User: The target is a rhodanese domain-containing protein from Deinococcus.

Target sequence: MPTVIDLRRPEERERAPLPGSVALTLEEIEDGAHGLRPEQGPFTVICTLGTRADLAARYLRADGLDARRGSPD

Starting binder: MLKEVIKYLSKLLDKLIAEDRKNKRSSEGYIEEDEEFFEEIKNEMLEIVKDDEEKKKRVEEIFNEVKATTEYFFMFLSDLINKLEKLLREEESQ

Backbone model:
Amino acid sequence: MPTVIDLRRPEERERAPLPGSVALTLEEIEDGAHGLRPEQGPFTVICTLGTRADLAARYLRADGLDARRGSPD
Amino acid sequence: MLKEVIKYLSKLLDKLIAEDRKNKRSSEGYIEEDEEFFEEIKNEMLEIVKDDEEKKKRVEEIFNEVKATTEYFFMFLSDLINKLEKLLREEESQ
């Protein structure tokens, strides 16, 4: 089962909670300040529109993690 | 053809991210690479699909739409890839 990385704003997360997800920002992932380990993967990254999720997933893959963008629709 | 455009853009974005990981100073995109860099990317995309006039028109429309709404360069590339992937899925689902 993939670990869900949630990039959505706090308001969006509160309105549509995803229990068990890990809340991070794109900035935290870009800075390498995410703390994710390979054994927690694979990862599915989501955001509201999908664009930030794709970029974040690419940064996570550059860190050696098995990450992909989740489909917004 | 469209798959080749997506591959070109994905390799470019991954390369820029790898450079950003090494440097940390240029993570916000490249302000100095403004209209000339955008035009270079557009021309490469159109060259890949040059033999299909309908595809050229559609690809250029998508490019211009994403460029008009972009927040910064890395986001521009990511959004462009996403929209081209959606177009590819639509074509494959005929």

Reply: Every structure and binding effect discussed here is computed, not measured.

User: What do the binder mutations L13F, D14E, I17L and S27Y do?

Reply: They are predicted to impair binding severely. In helix 1, L13 and I17 originally rest against target R58, I17 also meets Y59, and D14 forms a salt bridge with R58; loop residue S27 has no stable contact. The mutant cannot be placed reliably, so its contacts are unknown.

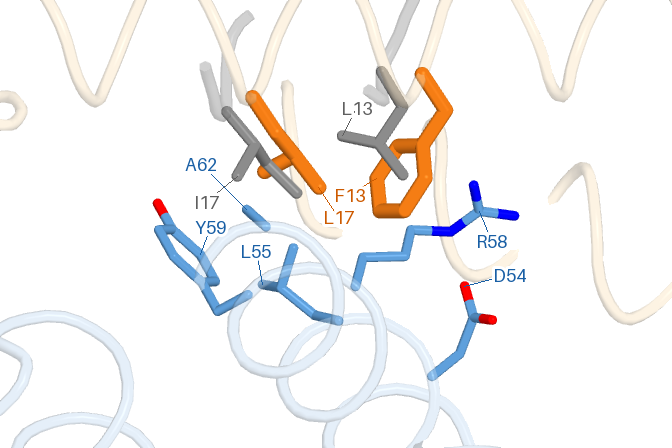
I17L and L13F overlaid on the baseline pose near target R58 and Y59, with old side chains gray, new ones orange and target residues blue. These views use one predicted model apiece and draw its polar contacts as dashes; the discussion ignores those that don't recur across predictions.

User: What about S10R with L13F?

Reply: This pair underperforms badly in silico, with no dependable pose. Binder S10 normally hydrogen-bonds to target R58. An arginine there might repel R58, or phenylalanine might crowd it.

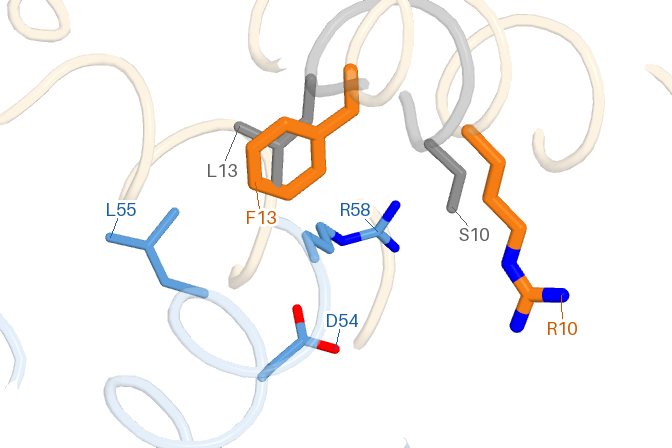
S10R and L13F beside target D54, L55 and R58.

User: And L13D, R21V, M75Q and N82D?

Reply: The set is predicted to be very harmful, leaving the pose uncertain. Binder R21 ordinarily hydrogen-bonds to the backbone of target I29 and E30, lies against Y59 and pairs with D63. Valine cannot supply those polar bonds. However, the mutations also alter L13 against target R58 and, in helix 4, M75 against T51 and R52 and N82 near R69, so blame is unclear.

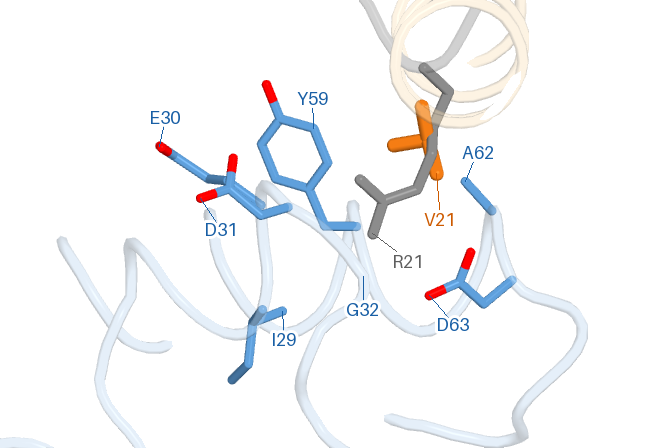
R21V with target I29, E30, Y59 and D63.

User: How does I17V with K24Y fare?

Reply: It is predicted to be harmless, and the baseline stays. The smaller valine still meets target R58 and Y59, while Y24 loses the lysine's faint contact with E30 and D31. Binder S10 gains a backbone hydrogen bond to R58, but binder Y72 lets go of E30 and L55.

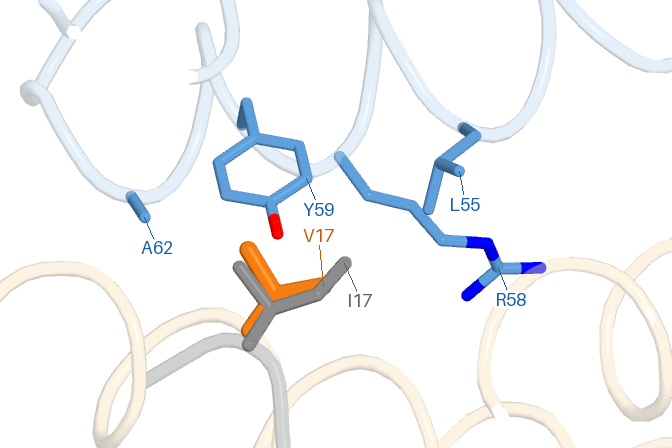
I17V beside target R58 and Y59.

User: What happens with L13E, D14W, I17T and E85Y?

Reply: Binding is predicted to be greatly impaired, and no clear pose emerges. Two nonpolar contacts with target R58 turn polar and its salt-bridge partner disappears, which may be the trouble. Binder E85, in helix 4, only grazes target R69 in the baseline.

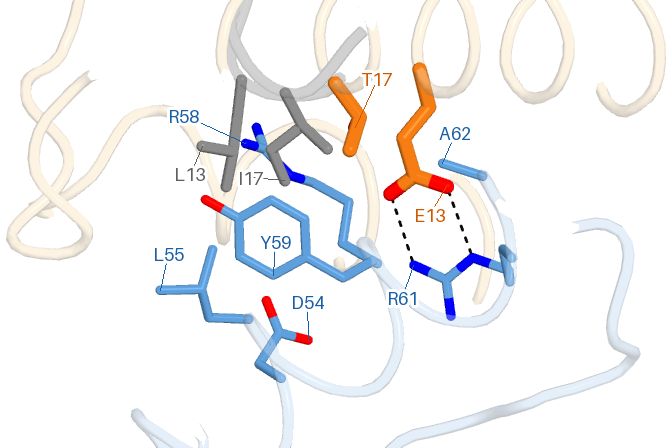
I17T and L13E near target D54, R58 and Y59.

User: And L13E with E85W?

Reply: That also underperforms by a wide margin, without a trustworthy pose. Replacing the leucine against target R58 puts a negative charge near target D54, a possible repulsion, but the bulky tryptophan could equally be responsible.

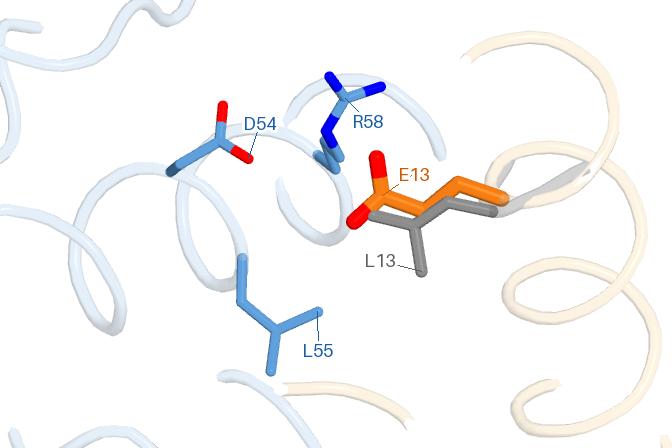
L13E overlaid on the baseline pose by target D54, L55 and R58.

User: What about D20M, R21M, E85G and K86N?

Reply: They are predicted to do great harm, and the placement becomes unreliable. Methionines can replace neither binder D20's hydrogen bond to target Y59 nor R21's polar network. Glycine may also loosen helix 4; K86 has no lasting contact to lose.

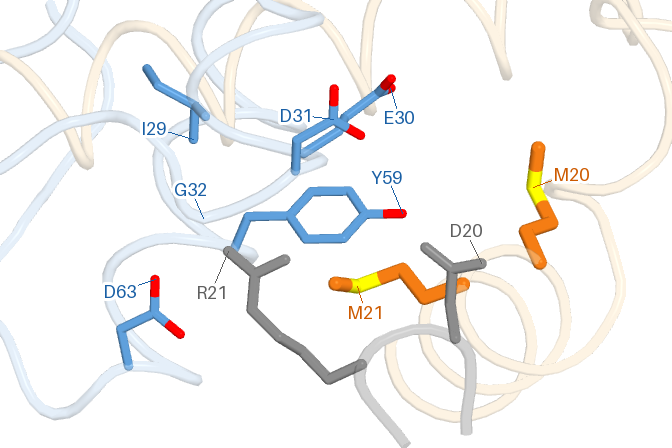
R21M and D20M overlaid on the baseline pose near target E30, Y59 and D63.

User: How about D14V, R21I, N82S and E85L?

Reply: In silico, this mutant falls far below the baseline and has no settled pose. It removes the charges that pair with target R58 and D63, plausibly a greater loss than the light touches of N82 and E85 on target R69.

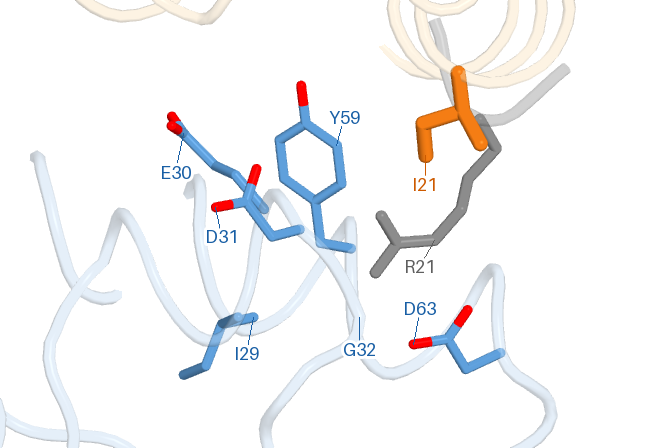
R21I overlaid on the baseline pose near target I29, E30 and D63.

User: What do I17V and M75L do together?

Reply: They are predicted to improve binding and become the new baseline. V17 keeps target R58 and Y59, while position 75 shifts from T51 and R52 to R52 and L55. Binder S10 gains a backbone bond to R58, and Y72 leaves L55. Leucine against leucine is a good nonpolar match and may explain the gain, though M75L is never seen alone.

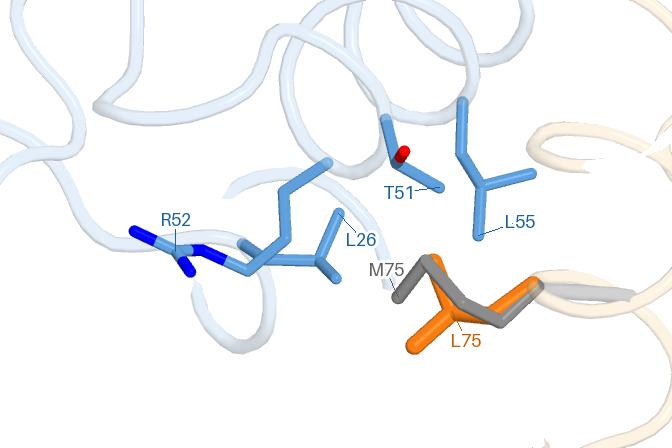
M75L among target L26, T51, R52 and L55.

User: From there, what about S10W, L13N, V17Q and E85L?

Reply: The mutant underperforms heavily in silico and cannot be positioned with confidence. It changes three residues around target R58, removing S10's hydroxyl and two nonpolar side chains. Leucine also cannot keep the salt bridge that E85 now makes with target R69.

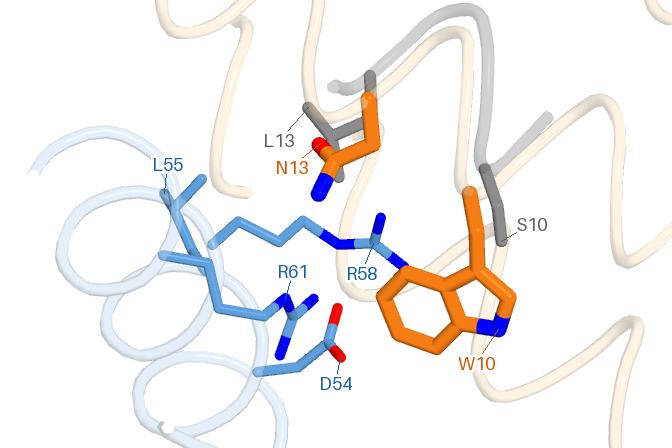
S10W and L13N overlaid on the baseline pose near target L55 and R58.

User: And R21E with D79N?

Reply: A large impairment of binding is predicted, with no reliable pose. R21E reverses the charge facing target D63. D79N, in helix 4, is chemically milder, altering a residue that touches and hydrogen-bonds to target T51.

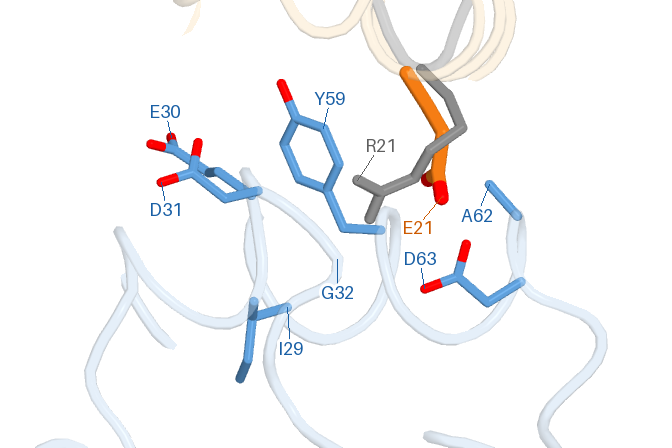
R21E overlaid on the baseline pose near target I29, E30 and D63.

User: What about D14W and V17M?

Reply: These are predicted to be very harmful, and the pose is again uncertain. Tryptophan forfeits the salt bridge to target R58, while methionine may be too long for valine's place against R58 and Y59.

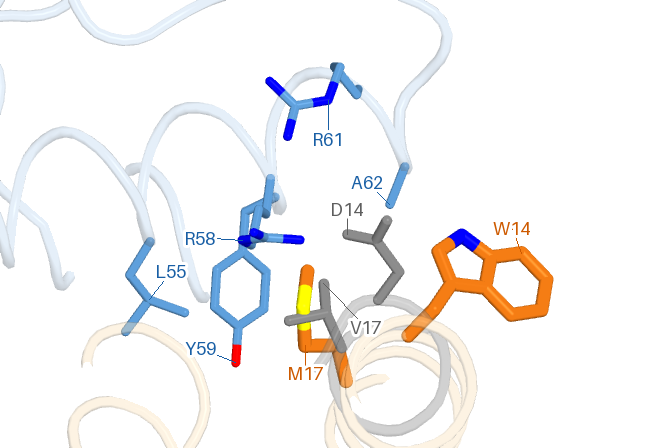
V17M and D14W beside target R58, Y59 and R61.

User: What does R21E do alone?

Reply: It is enough to impair predicted binding drastically, leaving no credible pose. Glutamate cannot donate arginine's hydrogen bonds to the backbone of target I29 and E30, and probably repels D63. Losing that network could contribute to every setback involving R21.

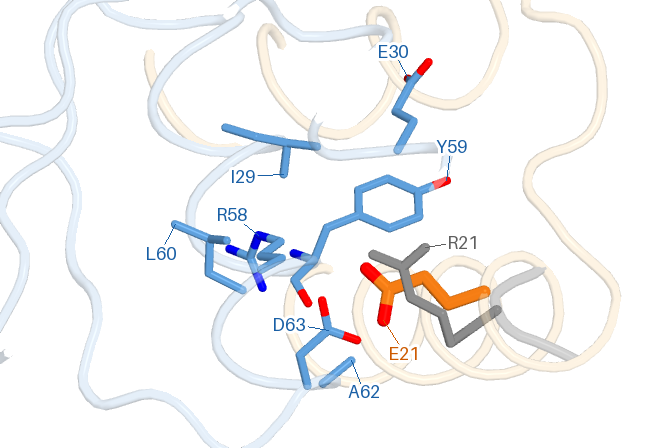
R21E overlaid on the baseline pose among target I29, E30, Y59 and D63.

User: And N82V alone?

Reply: It outperforms the baseline in silico and is carried forward. Asparagine's hydrogen bond to target R69 gives way to valine nestling against D54 and R69. Binder S78 also settles against D54, losing its bond to T51's backbone. Covering the carbon portions of those charged side chains seems worth more than the lost bonds.

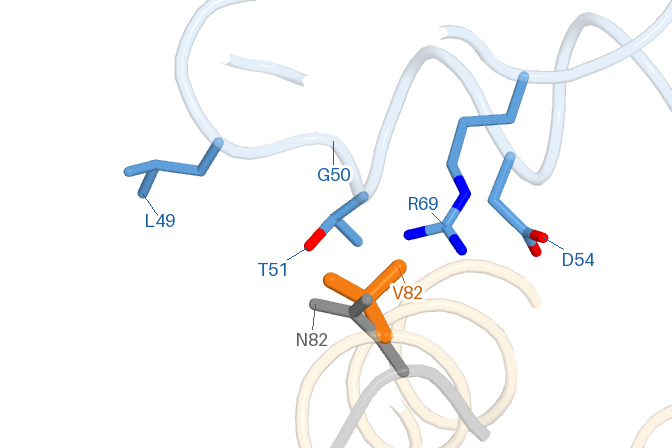
N82V near target T51, D54 and R69.

User: How do A18D and K42R fare?

Reply: They are predicted to be harmless, with no gain to keep. Neither original residue holds the target. D18 just brushes target A62, and R42 in helix 2 stays clear. Binder S78 swaps its hydrogen bond from D54 to T51's backbone.

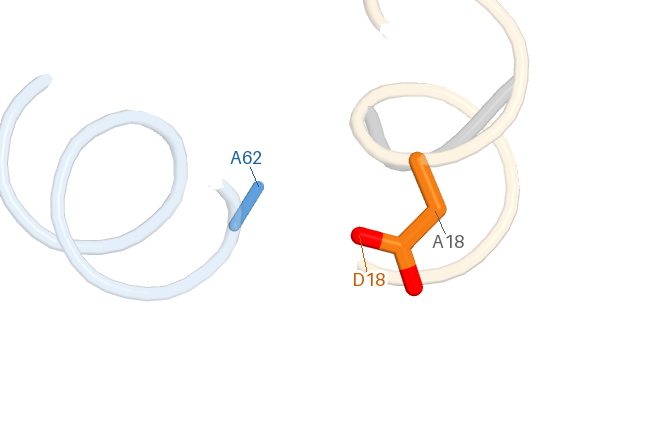
A18D beside target A62.

User: What about L13Q, K24G, F37Q and F74H?

Reply: The mutant performs about level in silico, so the baseline stands. Q13 keeps target R58 but loses L55; H74, in helix 4, keeps L55 but loses Y59; and binder V82 slips off D54. Positions 24 and 37 make no stable contact either way. Position 13 apparently need not be nonpolar.

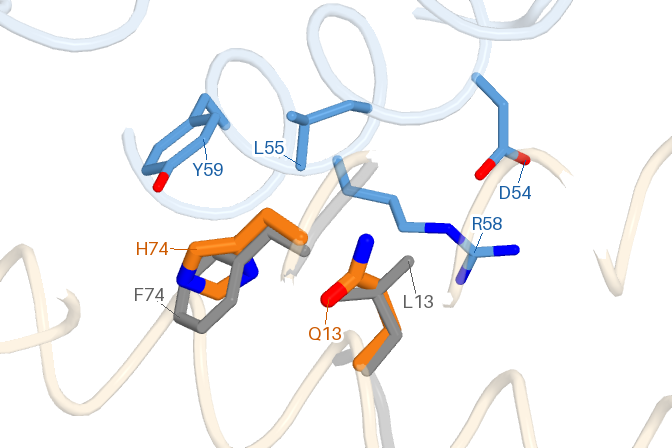
L13Q and F74H near target L55, R58 and Y59.

User: And K24R with I81V?

Reply: Predicted binding is essentially unchanged, and neither is kept. Position 24 stays off the target, and valine, like isoleucine, only skims target D54 and R58. A new salt bridge between binder R89 and target D73 brings no evident advantage.

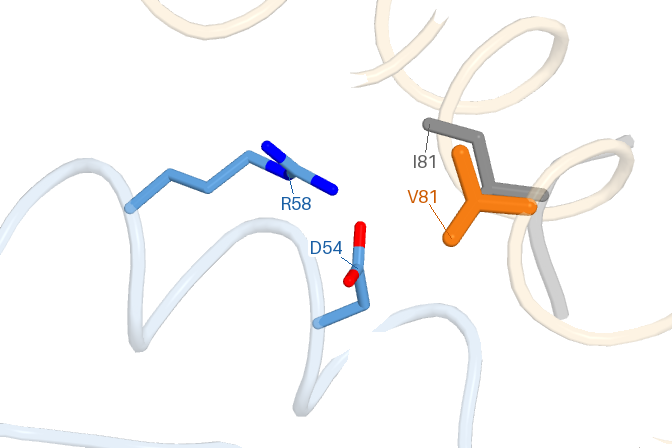
I81V beside target D54 and R58.

User: What do K22R, F38R, E54R and E85Q do?

Reply: Together they are predicted to be helpful and form the new baseline. Binder positions 22, 38 and 54, in helices 1, 2 and 3, have no stable target contact before or after. Q85 replaces a salt bridge to target R69 with a hydrogen bond. These contacts do not explain the gain, and no one mutation can be credited.

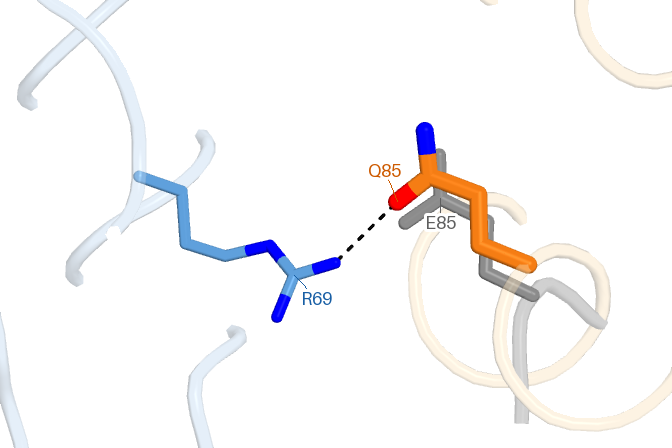
E85Q beside target R69.

User: Which design is best overall?

Reply: The one carrying I17V, K22R, F38R, E54R, M75L, N82V and E85Q. It far outperforms the start in silico, with a confidently modelled interface.

Final binder: MLKEVIKYLSKLLDKLVAEDRRNKRSSEGYIEEDEEFREEIKNEMLEIVKDDERKKKRVEEIFNEVKATTEYFFLFLSDLIVKLQKLLREEESQ

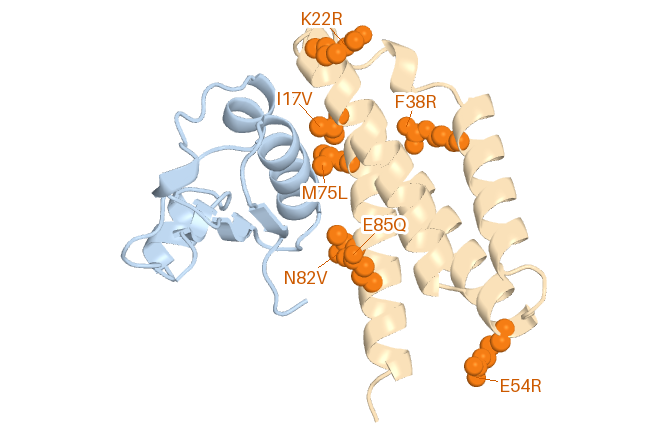
The final complex, with the target pale blue, the binder pale orange and side chains that differ from the start as orange spheres.

User: What does this target want from a binder?

Reply: The predictions favor arginine at binder position 21, bonding to target D63 and the backbone of I29 and E30. Around target R58 and Y59, they favor keeping the small hydrogen-bonding S10, the acidic D14 and D20, and a branched nonpolar valine or isoleucine at 17. Leucine suits position 13, with glutamine tolerated.

On helix 4, they favor nonpolar F74 and L75 against target L55, polar S78 and D79 by D54 and T51, and valine at 82 against D54 and R69. Neutral Q85 can serve target R69.

The clearest thing to avoid is a negative charge at 21. Bulky residues at 10, 13 or 14 and acids at 13 also look unfavorable, though that evidence comes only from combined mutations.